A tyrosine lay in a loop beside a largely nonpolar helical patch and a pair of glutamates, and together they made up the binding site on the target, a phosphopantetheine-binding protein from Hyphomicrobiales. All structures and outcomes described here were computed rather than measured, and real binding may differ.

Target sequence: MTENPKDKAKLVDEIIEVIAAEGMIDRSKVTPDATIESLDLKSVDIVMILTALEEKFNVYIPMDGSLQEARDVKTLIDAIADHIVKEREKN

Starting binder sequence: SLLVKAMIASKKTFLKGLIAENDAMNEAIEPDGRNPGERLQALDEAFMSGMREFDKTMLKIKAEVIRRNQ

Predicted starting complex, target first:
């Protein structure tokens, strides 16, 4: 019900901003085809990003299969966004 | 929910401690000449293992709390 393109685009934009801020990366470099490796994001950076998103959205985001296996920004963002939407629908 | 807020707060505290412990271990381990890259990879794997175990424990606690309150 809350998945109209405007709401999802806003959520994705907010996730990109957190990735850029926590990873200390120019926002222009956080593109869907960028890889976690190309952005020099280490495991600690990924966890810090997730923690910031948890606080921002008040959602617990466990490090599980889809998040562990993400190698590019698009896959990571999609996994995070899908989890946030799913948890919001419970409340 | 209050439970989710508690879980997030607990994770923040754990993460802060884990990073500090990992940094302290990195400094305490004397450099050897064998392979600095393998040492850094081992520390990274230990960090991720700790985070996965913490998440697993938190999810078990959440499930138990929900079960007890039903």
């Amino acid at each position: 019900m809350t998945e109209n393109p405007k709401d999802k685009a806003k959520l994705v934009d907010e996730i990109i901003e957190v990735i850029a801020a926590e990873g200390m990366i120019d926002r222009s470099k956080v593109t869907p085809d960028a890889t976690i490796e190309s952005l020099d994001l280490k495991s600690v950076d990924i966890v810090m990003i997730l923690t910031a998103l948890e606080e921002k959205f008040n959602v617990y985001i466990p490090m599980d299969g889809s998040l562990q296996e993400a190698r590019d920004v698009k896959t990571l963002i999609d996994a995070i966004a899908d989890h946030i939407v799913k948890e919001r629908e419970k409340n | 929910s209050l439970l989710v807020k508690a879980m997030i707060a607990s994770k923040k505290t754990f993460l802060k401690g884990l990073i500090a412990e990992n940094d302290a271990m990195n400094e305490a381990i004397e450099p050897d000449g064998r392979n600095p890259g393998e040492r850094l990879q081992a520390l990274d794997e230990a960090f991720m293992s700790g985070m996965r175990e913490f998440d697993k424990t938190m999810l078990k606690i959440k499930a138990e709390v929900i079960r007890r309150n039903q």

The 70-residue minibinder met the target with two helices. The first ran past target residues N58, E55, E54 and V44, while the second covered S43, V47, P62 and M63. Both touched the target's loop tyrosine, Y60. Each replacement was made in the binder, on the best design so far, and compared with that design.

Replacing D with H at position 55 gave a far poorer predicted binder. From the second helix, the aspartate had hydrogen-bonded to target Y60 and the backbone of M63 while resting against P62. With histidine, the binder could not be placed reliably. A compact carboxylate probably accepted hydrogen bonds from this loop in a way the bulkier ring could not.

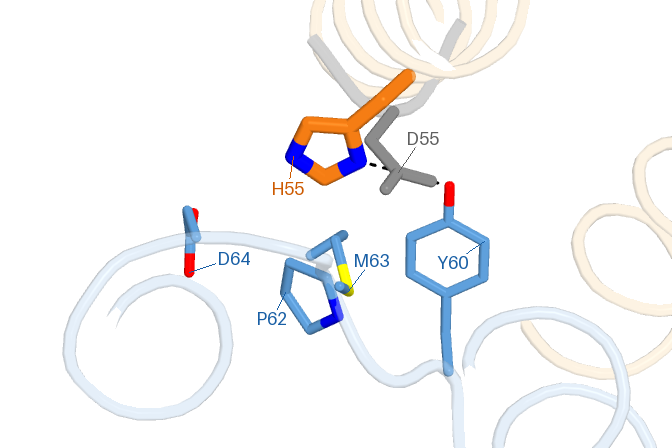
D to H at position 55, with the old side chain in gray, the new one in orange, and target Y60, P62, M63 and D64 in blue. The close-ups each come from a single predicted structure, whose polar contacts are dashed; some don't hold up in repeat predictions, and the text doesn't count them.

With V to W at position 4, in the first helix, computed binding went down. Valine had touched target N58 and V59, whereas tryptophan reached only N58. Binder K5 also lost N58, although binder R52 gained target Q68. The large indole may have fitted poorly against the loop.

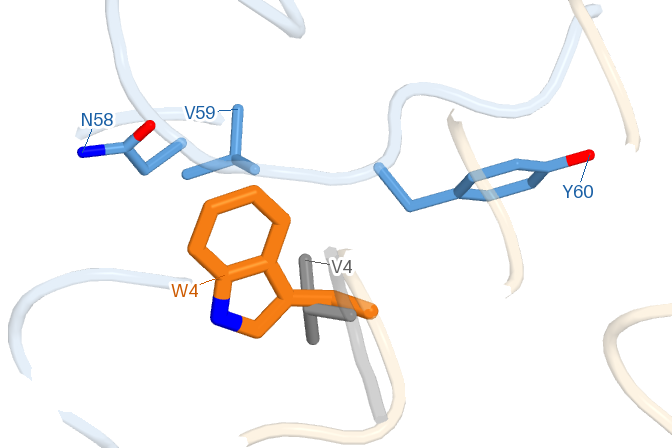
V to W at position 4, beside target N58, V59 and Y60.

The modelled interface deteriorated sharply with K to Y at position 11. This first-helix lysine had lain against target E54 and Y60, forming a salt bridge with E54 and a hydrogen bond to the backbone of I61. The variant had no dependable docked arrangement, plausibly because a neutral ring could not stand in for the charged amine.

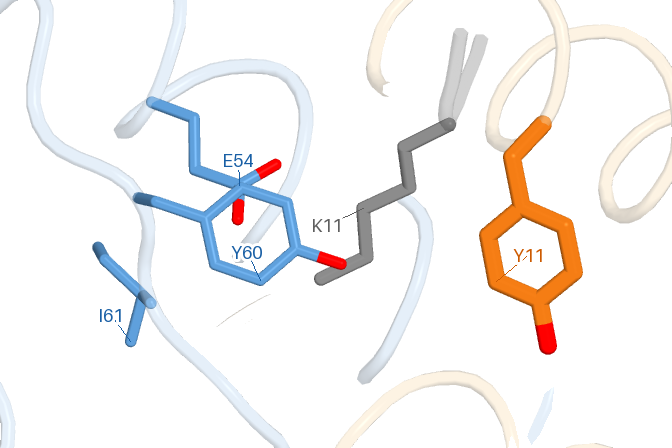
K to Y at position 11, laid onto the earlier design's pose, with target E54, Y60 and I61.

F to M at position 47 lowered predicted affinity. The second-helix phenylalanine had spanned target S43, V44 and V47, but methionine kept only V44. A broad, flat ring seemed to cover this helical patch better than a slender chain.

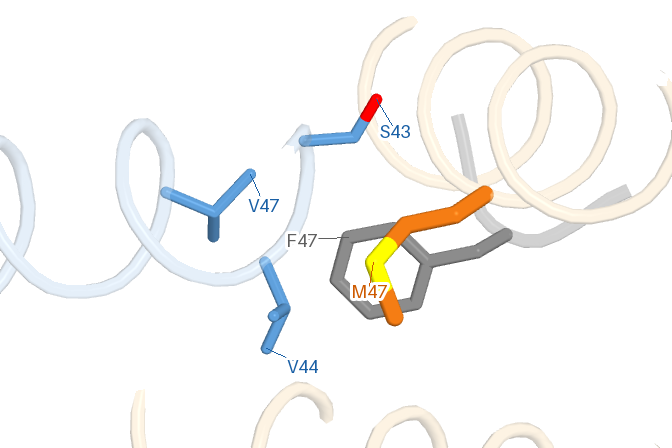
F to M at position 47, facing target S43, V44 and V47.

R to A at position 68 raised computed binding, and the replacement was carried forward. Neither residue, near the end of the second helix, made lasting contact with the target, so the contacts did not explain the gain.

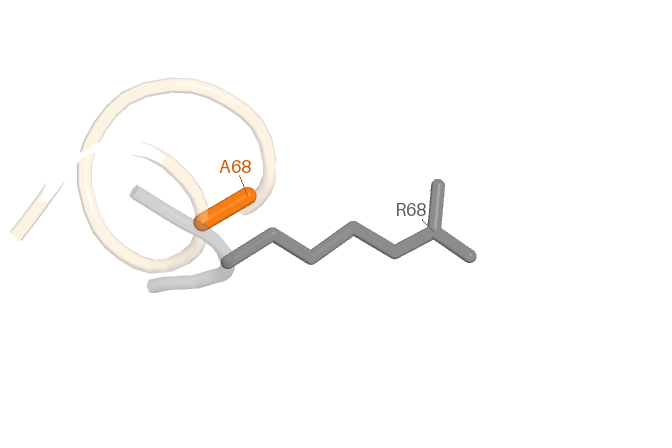
R to A at position 68, with no target residue close enough to draw.

After K to E at position 5, predicted affinity was essentially unchanged, and lysine stayed. It had rested on target N58, which glutamate only grazed. Tolerance of a charge reversal suggested that this first-helix contact contributed little.

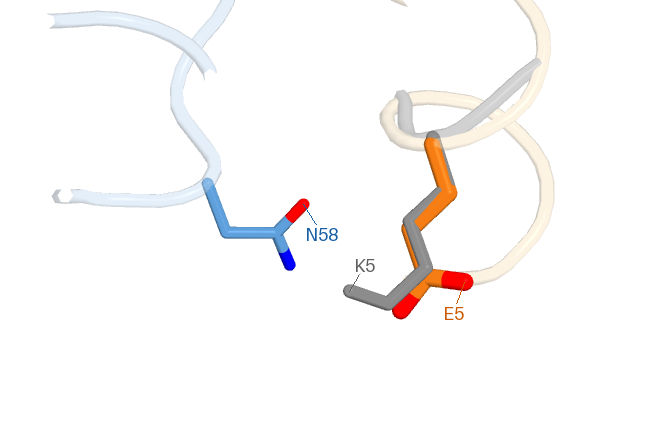
K to E at position 5, near target N58.

The modelled interaction got weaker with M to R at position 58, in the second helix. Methionine had lain against target Y60, and arginine scarcely reached it. Binder L15 lost target M48, and binder K62 lost a salt bridge that it made with target E87 in the best design so far. New contacts, from binder D44 to the target S43 backbone and from binder L59 to target Y60, apparently did not compensate.

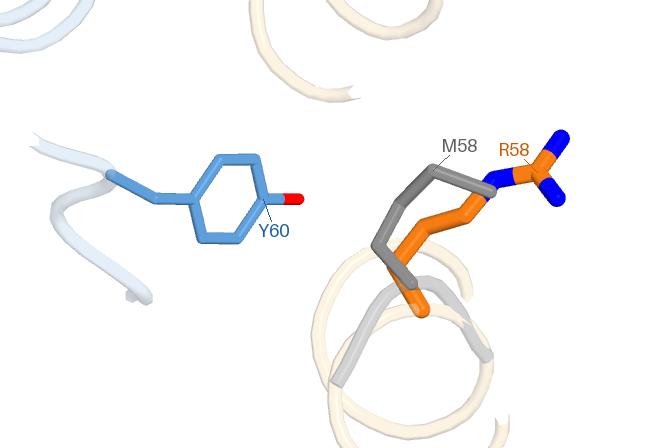
M to R at position 58, next to target Y60.

V to T at position 4 left computed binding about level and was not kept. Threonine, branched like valine and similar in size, preserved the contacts with target N58 and V59. Taken with the tryptophan design, this suggested that shape mattered more here than a wholly nonpolar surface.

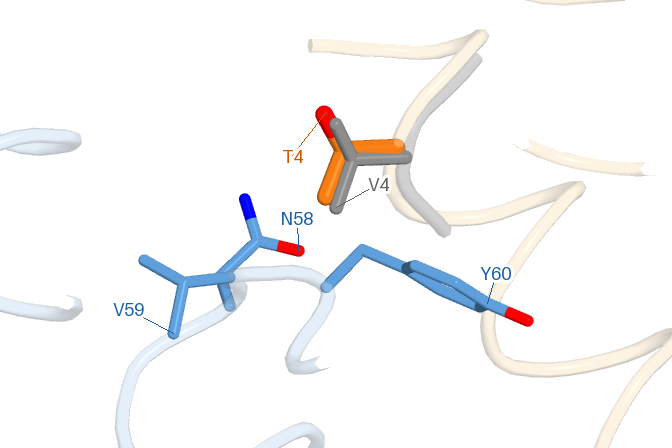
V to T at position 4, with target N58, V59 and Y60.

The design with S to A at position 10 was a comparable predicted binder, so serine remained. Neither side chain at this first-helix position engaged the target consistently. A hydrogen bond appeared between binder R52 and target Q68, without evident benefit.

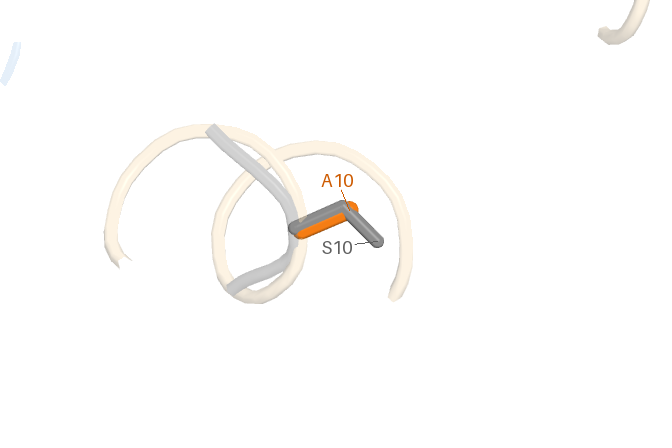
S to A at position 10, with no target residue within drawing range.

Predicted affinity was much lower with F to L at position 47. Like methionine, leucine held target V44 but lost S43 and V47. In the binder's first helix, L15 and I19 also parted from target M48 and V44, respectively, while binder I8 gained target V59 and Y60. This wider loss of nonpolar packing may explain the size of the drop.

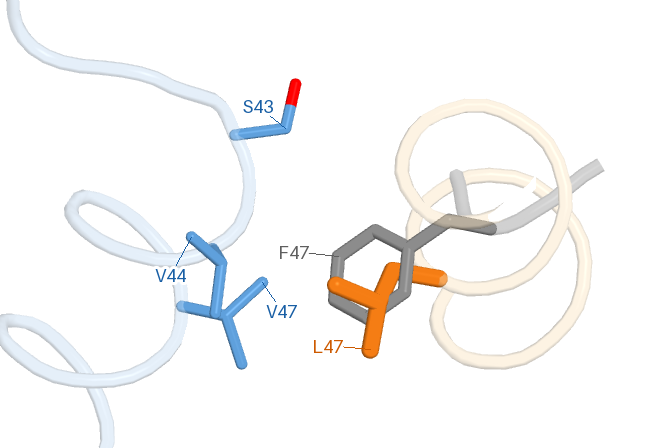
F to L at position 47, opposite target S43, V44 and V47.

With M to V at position 51, the modelled interface improved, and this became the best design so far. Both side chains touched target V47 from the second helix. Elsewhere, binder I19 took over the contact with target M48 from binder L15, and binder R52 met target M63 and hydrogen-bonded to Q68. The shorter nonpolar residue may have let the surrounding surfaces settle together.

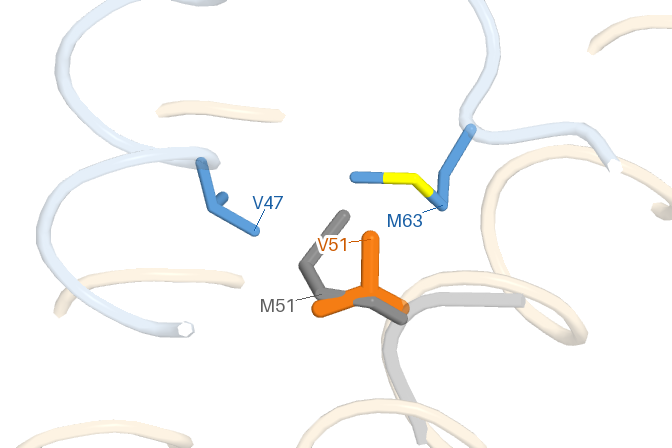
M to V at position 51, with target V47 and M63.

E to K at position 27 made no appreciable difference to computed binding and was set aside. This first-helix position had no persistent contact with the target, whichever charge it carried.

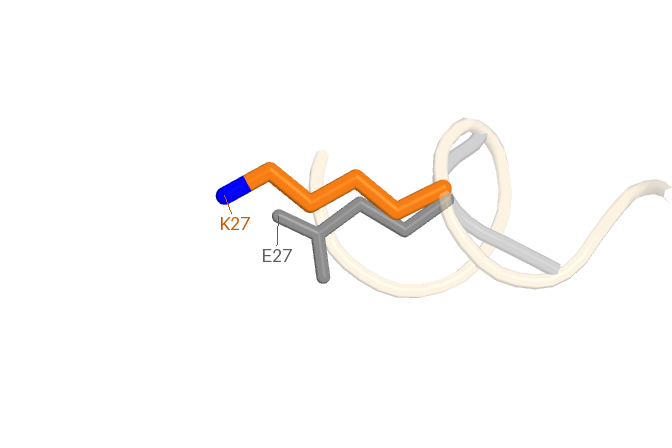
E to K at position 27, with no target residue near enough to show.

K to E at position 11 made the modelled interaction far weaker, and no trustworthy placement of the binder emerged. Glutamate could neither pair with target E54 nor donate lysine's hydrogen bond to the I61 backbone, and E54 probably repelled it. As with tyrosine, the likely problem was the missing positive tip.

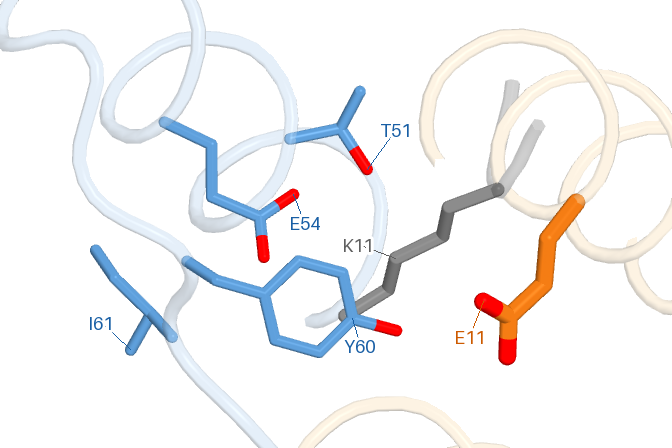
K to E at position 11, overlaid on the earlier design's pose, with target T51, E54, Y60 and I61.

P to A at position 36 produced a better predicted binder and was retained. Neither residue had a stable contact with the target that could account for this. Alanine generally favors helices and may have suited the early part of the second helix.

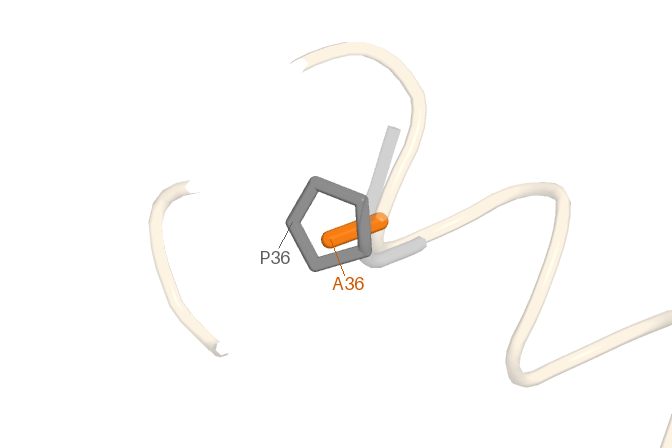
P to A at position 36, with no target residue close enough to appear.

Computed binding held steady with K to S at position 5, which was not adopted. Serine hydrogen-bonded to target N58 where lysine had simply leaned on it. As with glutamate, the nature of this contact seemed unimportant.

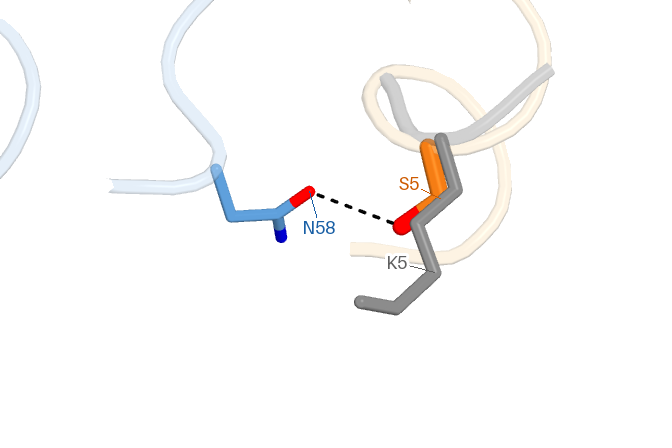
K to S at position 5, alongside target N58.

E to K at position 27, now made on the design carrying A36, again left predicted affinity about the same. Neither residue formed a lasting target contact, and glutamate stayed.

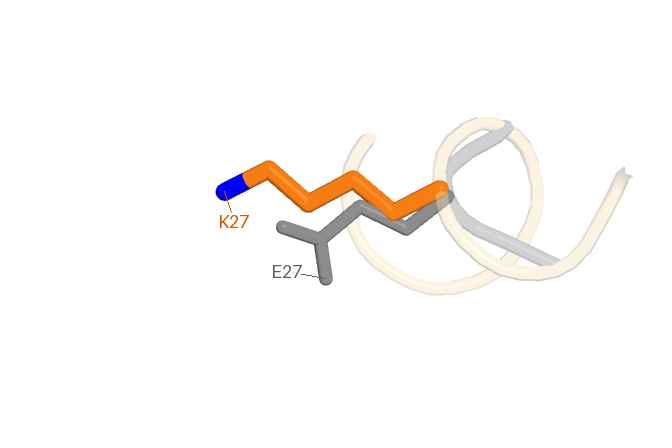
E to K at position 27, with no target residue near enough to draw.

The modelled interaction was about as strong after R to S at position 52, and arginine was kept. From the second helix, it had touched target M63 and hydrogen-bonded to Q68, both of which serine merely brushed. These contacts thus seemed dispensable, and were unlikely to be the main source of the gain from binder V51.

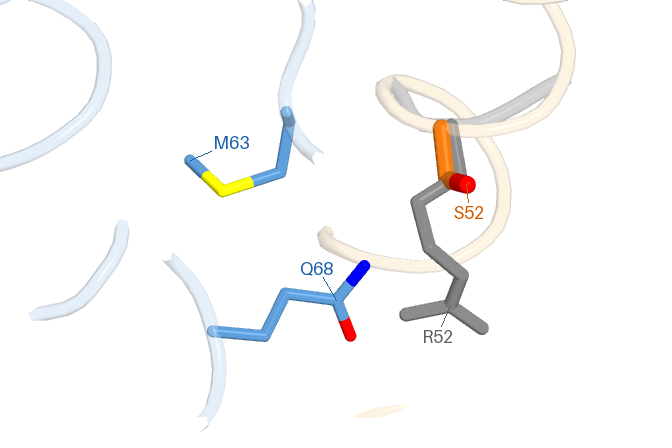
R to S at position 52, near target M63 and Q68.

M to Q at position 58 gave a similar predicted binder and was not taken up. Glutamine, close to methionine in length, stayed against target Y60 where arginine had not. An uncharged chain that covered the ring appeared to suffice, even with a polar end.

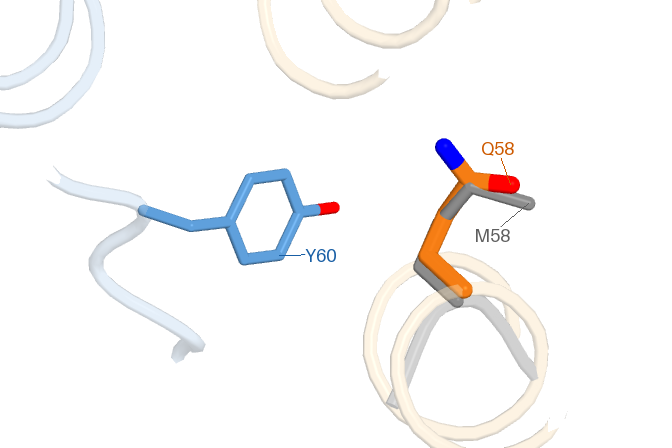
M to Q at position 58, beside target Y60.

The best design overall combined R to A at position 68, M to V at position 51 and P to A at position 36. It was a far better predicted binder than the start, and its interface was modelled with confidence.

Final binder sequence: SLLVKAMIASKKTFLKGLIAENDAMNEAIEPDGRNAGERLQALDEAFMSGVREFDKTMLKIKAEVIRANQ

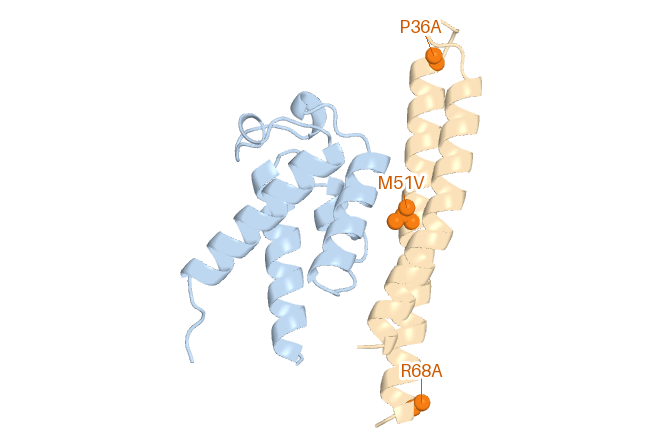
The whole final complex, with the target in pale blue, the binder in pale orange and the side chains that differ from the start as orange spheres.

The predictions favored a binder that gripped the target's Y60 loop with both helices. Binder K11 supplied a positive amine for target E54 and the I61 backbone, and binder D55 a small carboxylate for target Y60 and the M63 backbone. Over the target's S43, V44 and V47 patch, they favored an aromatic ring at binder position 47, with a compact nonpolar residue at 51. Position 4 was best kept small and branched, and position 58 uncharged and able to lie against the tyrosine. Alanine was preferred at 36 and 68, away from the interface, while positions 5, 10, 27 and 52 tolerated the replacements tried. The changes to avoid, by these predictions, were removing the positive charge at 11, exchanging the ring at 47 for an aliphatic chain, and placing histidine at 55, tryptophan at 4 or arginine at 58.